The target is a DUF4287 domain-containing protein from the Terrabacteria group, and the sequence shown may be one domain of it. The binder is a 124-residue nanobody, numbered sequentially rather than by an antibody scheme.

Target: MAKSKAGSRSIKEETVKAKTGKGWDEWFSILDQWDVKEQGHTKTAAYLRSQYALSPWWSQAVTARYEWEHGLKQAESD

Starting nanobody: QVQLVESGGGLVQTGDSLRLSCAASGRTSGIVIMGWFRQAPGKERELVAAIPLSNGETYYADFAKGRFTISRDNAKNMLYLRMSSLKPEDTAVYYCAAIRLTRTGGTVKLEEYWGQGTQVTVSS

Computed backbone of the complex, before any changes:
Amino acid sequence: MAKSKAGSRSIKEETVKAKTGKGWDEWFSILDQWDVKEQGHTKTAAYLRSQYALSPWWSQAVTARYEWEHGLKQAESD
Amino acid sequence: QVQLVESGGGLVQTGDSLRLSCAASGRTSGIVIMGWFRQAPGKERELVAAIPLSNGETYYADFAKGRFTISRDNAKNMLYLRMSSLKPEDTAVYYCAAIRLTRTGGTVKLEEYWGQGTQVTVSS
Repeated sequence: MAKSKAGSRSIKEETVKAKTGKGWDEWFSILDQWDVKEQGHTKTAAYLRSQYALSPWWSQAVTARYEWEHGLKQAESD
Repeated sequence: QVQLVESGGGLVQTGDSLRLSCAASGRTSGIVIMGWFRQAPGKERELVAAIPLSNGETYYADFAKGRFTISRDNAKNMLYLRMSSLKPEDTAVYYCAAIRLTRTGGTVKLEEYWGQGTQVTVSS
């Protein structure tokens, strides 16, 4: 059975690097210095947009992943 | 997994308005951001508008500002793009997209979901 053209894909290291210019390790190093816990989600996404010219799409993705990896958000529940 | 299905595209004239809809179904918890992208023939796919689920603050590409409005109906899992003052250069396939953050076996991952797209053609 053929799958439709719509679909999903994992966002891998090479994808984030291609789309943002930096890999996950590099983004996390940047955000480690930003103090995401103190600043919060909204200010963090805005910081990435203003200081690193990150698109709104990728600023949200990077912020969200950082928060989950560093225990700043509860695990997603189904 | 999330399924995204776009509708509402069509052939319209310069100056017309059109509303695109995107139905999201499946495991929609954990969506971080939803948005609309477009791709004209021979061009790169580009962001049109986005709405993060964290605070609902909308974002627009420069070409969309003042003409397009993104909105979301959380109860219905619907994403909308109202397009007004359409121009021939808005001709493209419009895609609904979402990023979902999930946890599987302790591993956190991001997944990007895309619909099949809906064609918008604006004649002069």

The site centers on a helical surface of the target carrying Trp57, Gln60, Ala64 and Trp68. It extends to a short strand from Ser8 to Ser10, neighboring Ile11, and an acidic tail containing Glu76 and Asp78.

All structures and rankings here come from computation, with nothing measured at the bench. Each mutant is built on and compared with the reference, the best design up to that point.

## G35S

The binder's Gly35, in CDR1, only grazes the target's Trp57. With serine here, the mutant ranks far worse. Ser35 finds no steady contact, and the pose shifts: the binder's Ile33 moves from Trp57 to Ala64, and its Pro52 from Gln60 to His41. There may be no room for even a small side chain so near Trp57.

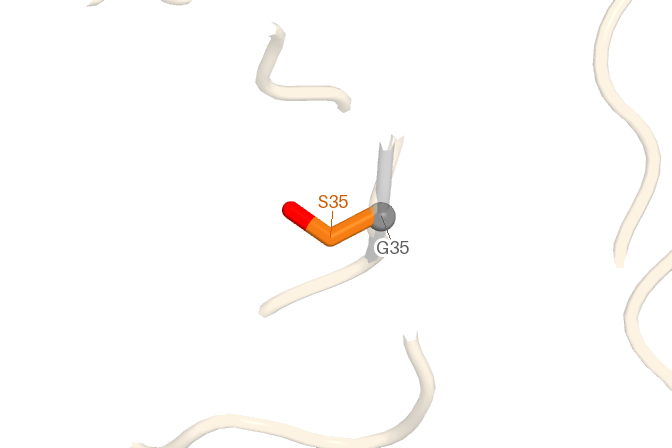
Position 35 in G35S, with the old binder overlaid on the new pose and no target residue near enough to draw; close-ups show old side chains gray, new ones orange and target residues blue. Here and below, any dashes link polar atoms that lie close in one sampled model; the discussion ignores those that don't recur across predictions.

## S29V + M34T

In CDR1, Ser29 hydrogen-bonds to and rests against the target's Glu76, while Met34 brushes Trp57. The ranking is essentially unchanged. Val29 has no hydroxyl and no steady contact, and Thr34 is as marginal as the methionine, so the Glu76 bond looks dispensable.

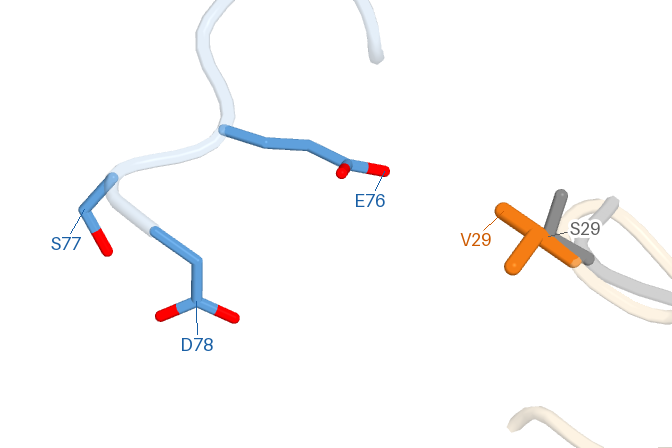
S29V beside the target's Glu76, Ser77 and Asp78.

## E111T

Glu111 in CDR3 lightly touches the target's Arg9, Ser10 and Ile11. This mutant ranks better and becomes the reference. Thr111 skims the same residues plus Ser8, which hardly explains the gain. Threonine favors extended backbones, so it may steady the stretch of CDR3 that pairs with the target's strand.

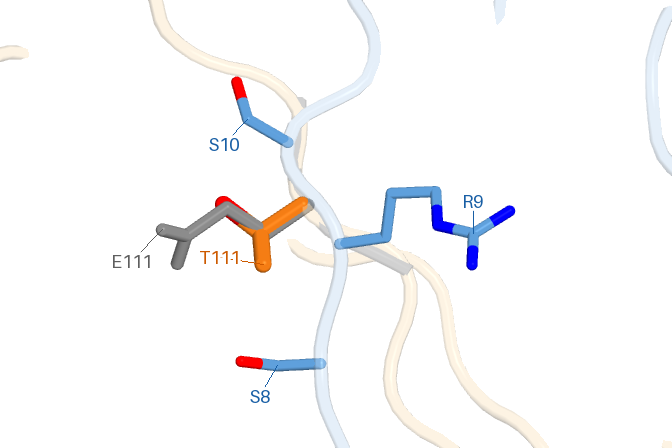
E111T with the target's Ser8, Arg9 and Ser10.

## Y59L + A97F

Tyr59 in CDR2 hydrogen-bonds to the target's Arg49 and packs against it and Pro56. Ala97 in CDR3 sits against Trp57. The pair ranks far worse, and the complex can no longer be placed with confidence. Leucine cannot make the tyrosine's hydrogen bond, and phenylalanine may crowd Trp57, but either mutation or both could be responsible.

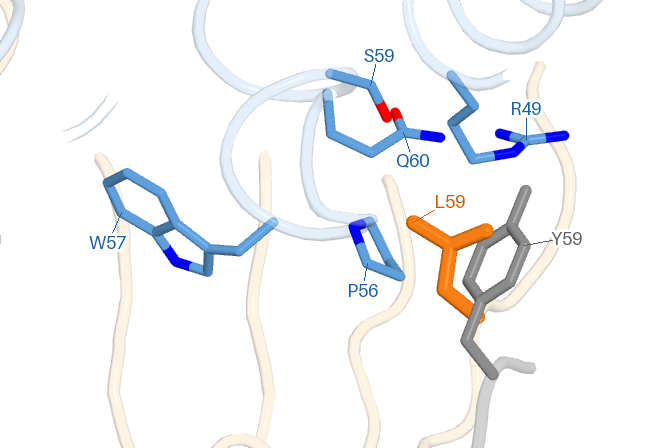
Y59L with the target's Arg49, Pro56, Trp57, Ser59 and Gln60.

## T111L

The reference's Thr111 makes only glancing contact with the target from Ser8 to Ile11. Leucine ranks about level with it, so threonine stays. Leu111 packs against Ser10, while contacts with Trp68, Ala75 and Glu76 lapse elsewhere. Since two quite different neutral residues serve, the earlier gain may owe more to removing glutamate than to adding threonine.

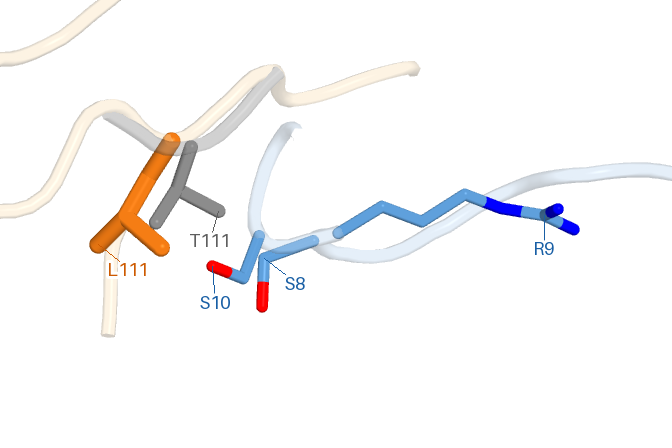
T111L with the target's Ser8, Arg9 and Ser10.

## M34L

Met34 in CDR1 lies at the very edge of the target's Trp57. The swap makes no real difference to the ranking. Leu34 touches the ring just as faintly, as expected of a position that usually faces the nanobody's own core.

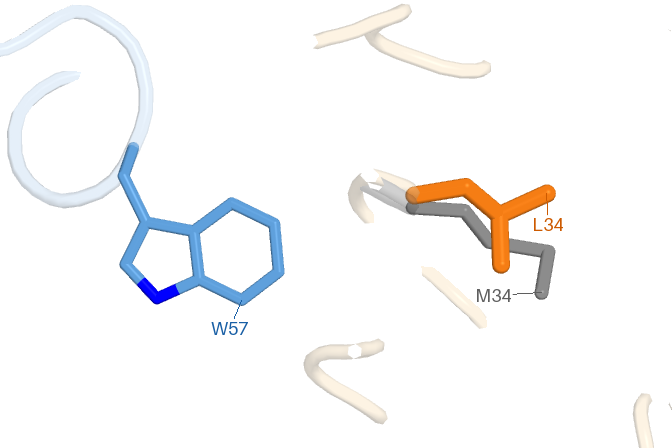
M34L near the target's Trp57.

## T104I + L110F

In CDR3, Thr104 hydrogen-bonds to the target's Asp78. Leu110 pairs its backbone with Ile11 and nestles among Ile11, Trp24, Ala61 and Arg65. The mutant ranks worse. Ile104 loses the hydrogen bond, and although Phe110 keeps all of leucine's partners, the binder's Leu101 leaves Ala75 and its Val108 leaves Arg65. The cost could come from the missing bond, from a bulky ring displacing the loop, or from both.

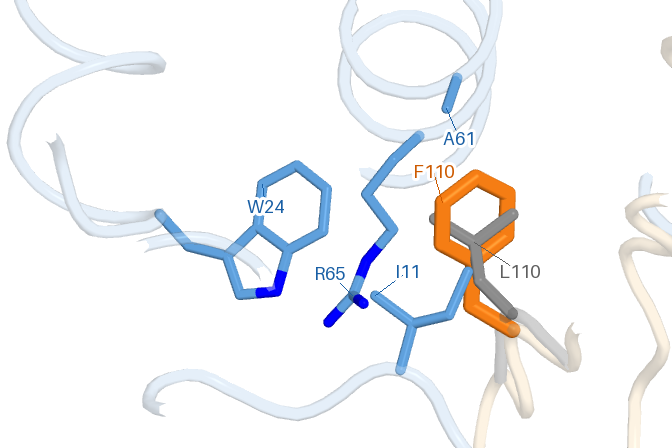
L110F among the target's Ile11, Trp24, Ala61 and Arg65.

## R103E

Arg103 in CDR3 lies against the target's Trp68 and makes backbone hydrogen bonds with Glu76 and Asp78. Reversing its charge gives a mutant that ranks better and takes over as the reference. Glu103 keeps both backbone bonds and packs against Ala75. The binder's Leu101 trades Ala64 and Trp68 for Lys73, and its Thr111 settles on Ser8. An acid beside an acidic tail is a surprising fit, so the gain may reflect loop repositioning more than charge pairing.

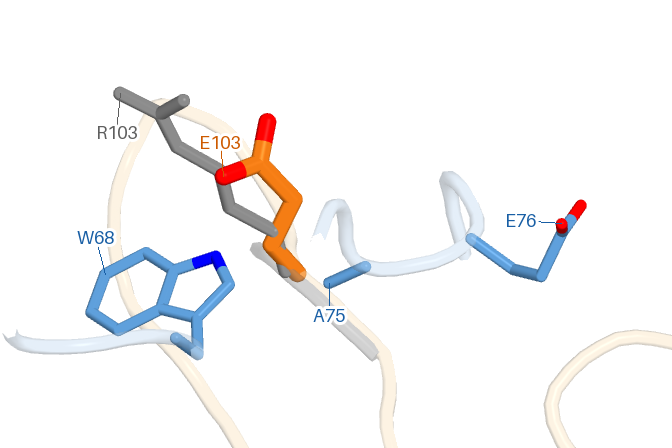
R103E with the target's Trp68, Ala75 and Glu76.

## V108Y + E112D

Val108 in CDR3 packs against the target's Arg65 and Trp68. Glu112 pairs its backbone with Arg9, rests on Ile11 and hydrogen-bonds to Trp57. Together the mutations rank worse. Tyr108 leaves Arg65 but reaches Glu69 and Ala75 and bonds to the backbone of Trp68. Asp112 keeps Arg9 and Ile11 but, one carbon shorter, loses the bond to Trp57. That loss is a plausible cause, though the tyrosine may contribute.

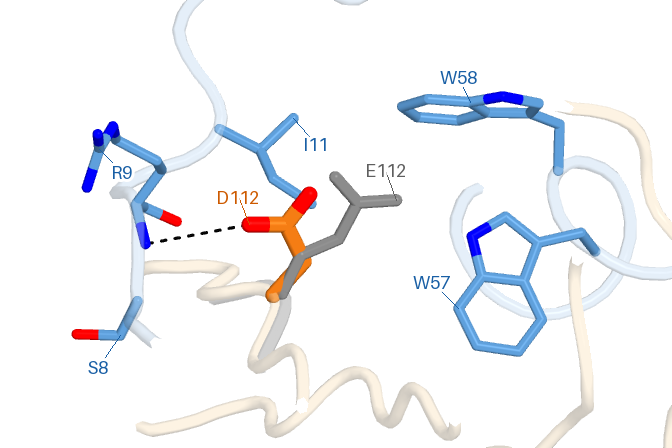
E112D with the target's Ser8, Arg9, Ile11, Trp57 and Trp58.

## S54Y + L101F

Ser54 in CDR2 rests on the target's His41, and Leu101 in CDR3 on Lys73 and Ala75. Here the mutant ranks far worse. Tyr54 gives up His41 and only grazes Thr42 and Lys73, while Phe101 spreads over Ala64, Arg65, Trp68 and Ala75. The binder's Val32 loses Gln60 and Ala64, and its Lys109 loses a salt bridge to Asp78. One or both rings may be pushing CDR1 off the helix.

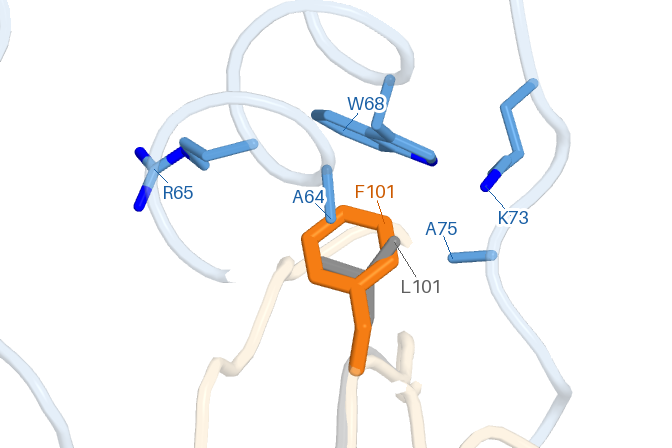
L101F with the target's Ala64, Arg65, Trp68, Lys73 and Ala75.

## G30N + L101I

Gly30 in CDR1 hardly touches the target's Glu76, and Leu101 again starts against Lys73 and Ala75. The combination ranks better and is the new reference. Asn30 packs against Trp68 and Glu76, Ile101 lies on Ala64 and Trp68, and the binder's Val108 gains Glu69. Its Ser29 switches hydrogen-bond partner from Glu76 to Asp78. Fuller coverage of the surface around Trp68 probably helps, though the credit cannot be divided between the mutations.

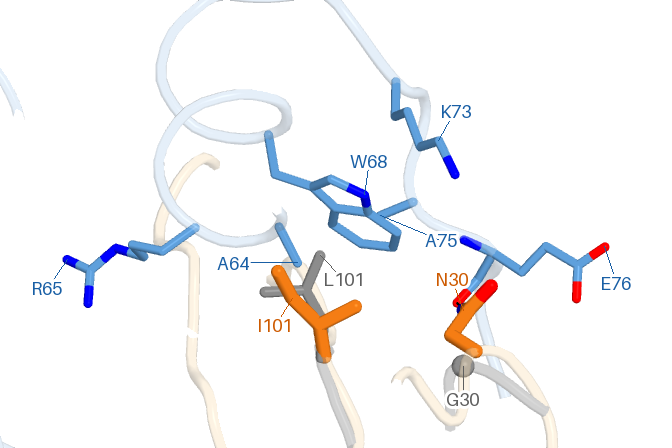
L101I and G30N with the target's Ala64, Arg65, Trp68, Lys73, Ala75 and Glu76.

## R27L

Arg27 in CDR1 forms a salt bridge with the target's Asp78 in the starting design but only brushes it in the reference. With leucine, the ranking holds roughly steady. Leu27 has no lasting contact, and the binder's Ser29 and Arg100 both let go of Asp78. These links to what is probably a mobile tail seem to count for little.

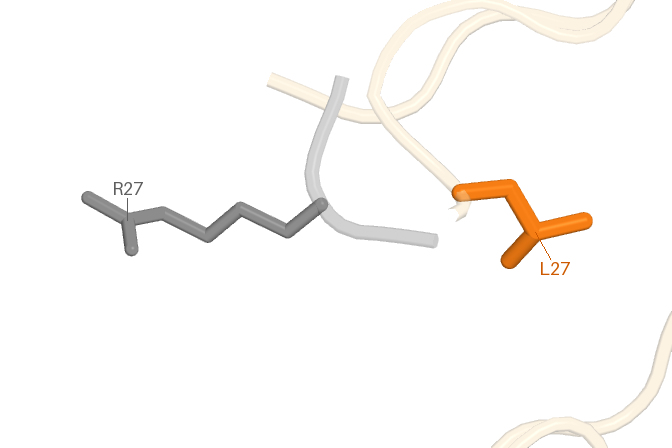
R27L, with the old binder overlaid on the new pose and no target residue near enough to draw.

## R27Y

The same Arg27, in faint contact with the target's Asp78, now becomes tyrosine. This mutant ranks about the same as the reference. Tyr27 finds no steady partner, and the same two links to Asp78 disappear, suggesting that position 27 needs neither a charge nor a particular shape.

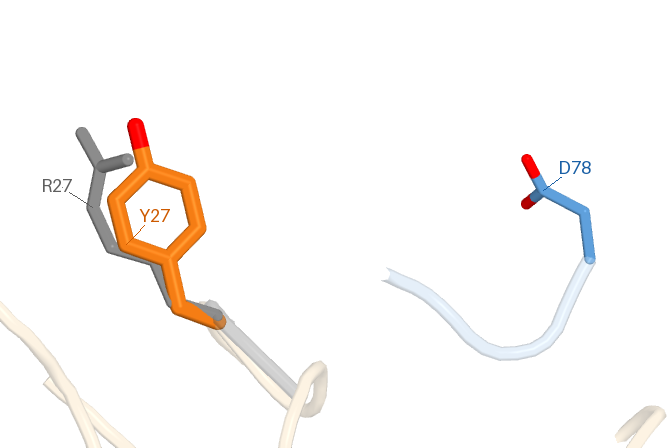
R27Y near the target's Asp78.

## N55S

Asn55 in CDR2 just reaches the target's Thr42. Serine leaves the ranking where it is. Ser55 touches Thr42 equally lightly, and the binder's Ser54 gains a hydrogen bond to His41 without evident benefit. Either small polar residue seems adequate at this rim.

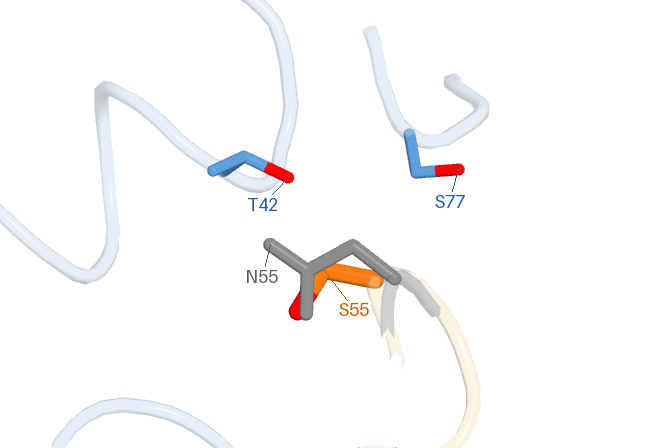
N55S with the target's Thr42 and Ser77.

## K109N

Lys109 in CDR3 skims the target's Ser10. The mutant ranks neither better nor worse. Asn109 makes no steady contact, and the binder loses its links from Ser29 to Asp78 and from Gln116 to Ala6. The side chain probably faces mostly solvent.

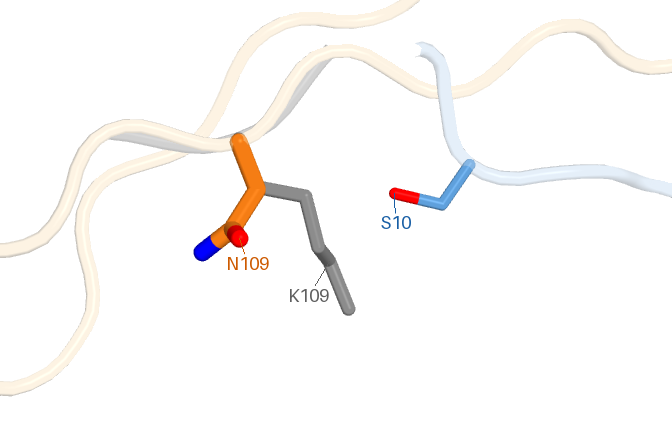
K109N near the target's Ser10.

## M34I

The binder's Met34 still has only a faint contact with the target's Trp57. Isoleucine ranks on a par with it. Ile34 is equally peripheral, and contacts with Asp78 and Ala6 drop away elsewhere at no apparent cost. As with threonine and leucine, the side chain here seems to have little bearing on the interface.

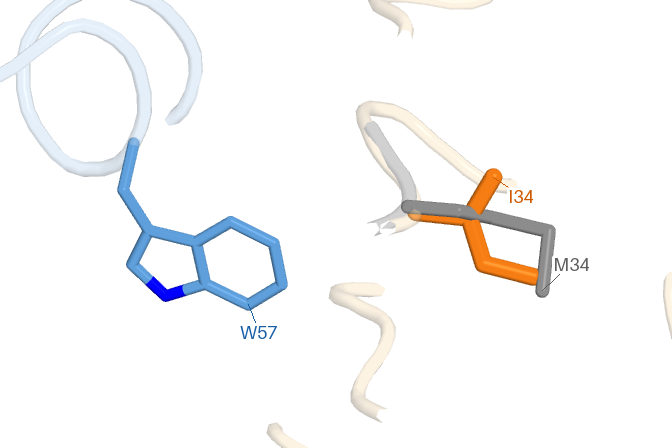
M34I near the target's Trp57.

## What the predictions favor

The best design is the G30N + L101I mutant, which also carries E111T and R103E. It ranks far better than the starting nanobody, and its interface is predicted with confidence.

Final nanobody: QVQLVESGGGLVQTGDSLRLSCAASGRTSNIVIMGWFRQAPGKERELVAAIPLSNGETYYADFAKGRFTISRDNAKNMLYLRMSSLKPEDTAVYYCAAIRITETGGTVKLTEYWGQGTQVTVSS

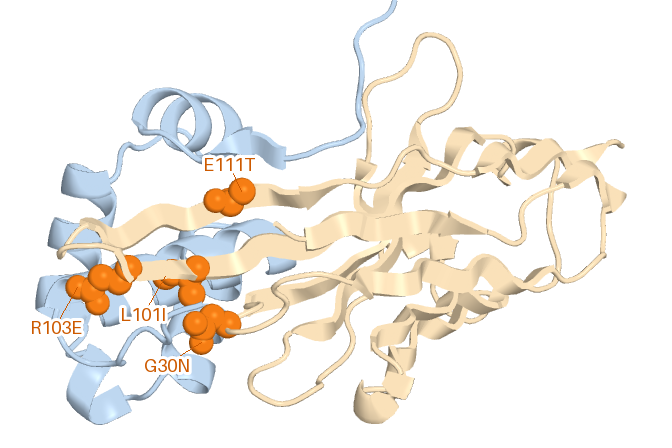
The final complex, with the target pale blue, the binder pale orange and side chains that differ from the start as orange spheres.

The predictions favor a close hydrophobic fit around the target's two helical tryptophans, Trp57 and Trp68. The binder's Ile33, Phe37, Ala97 and Ile99 surround Trp57, with glycine preferred to serine at nearby position 35. Its Asn30, Ile101, Glu103 and Val108 cover Trp68, while Val32 rests on Gln60 and Ala64.

The binder's Leu110, Glu112 and Trp114 pair through their backbones with the target's Ile11, Arg9 and Gly7. The favored pattern along this stretch is leucine at 110, a neutral residue at 111, and glutamate at 112, long enough to hydrogen-bond to Trp57. In CDR2, Tyr59 offers both a ring and a hydroxyl to the target's Arg49 and is best retained.

Extra bulk inside the interface looks risky. Every mutant with a new aromatic at binder position 54, 97, 101, 108 or 110 ranks worse, although each also carries a second mutation. Positions 27, 29, 34, 55 and 109 tolerate the changes tried, and adding or preserving side-chain bonds to the target's acidic tail appears less valuable than keeping the packing around its helices.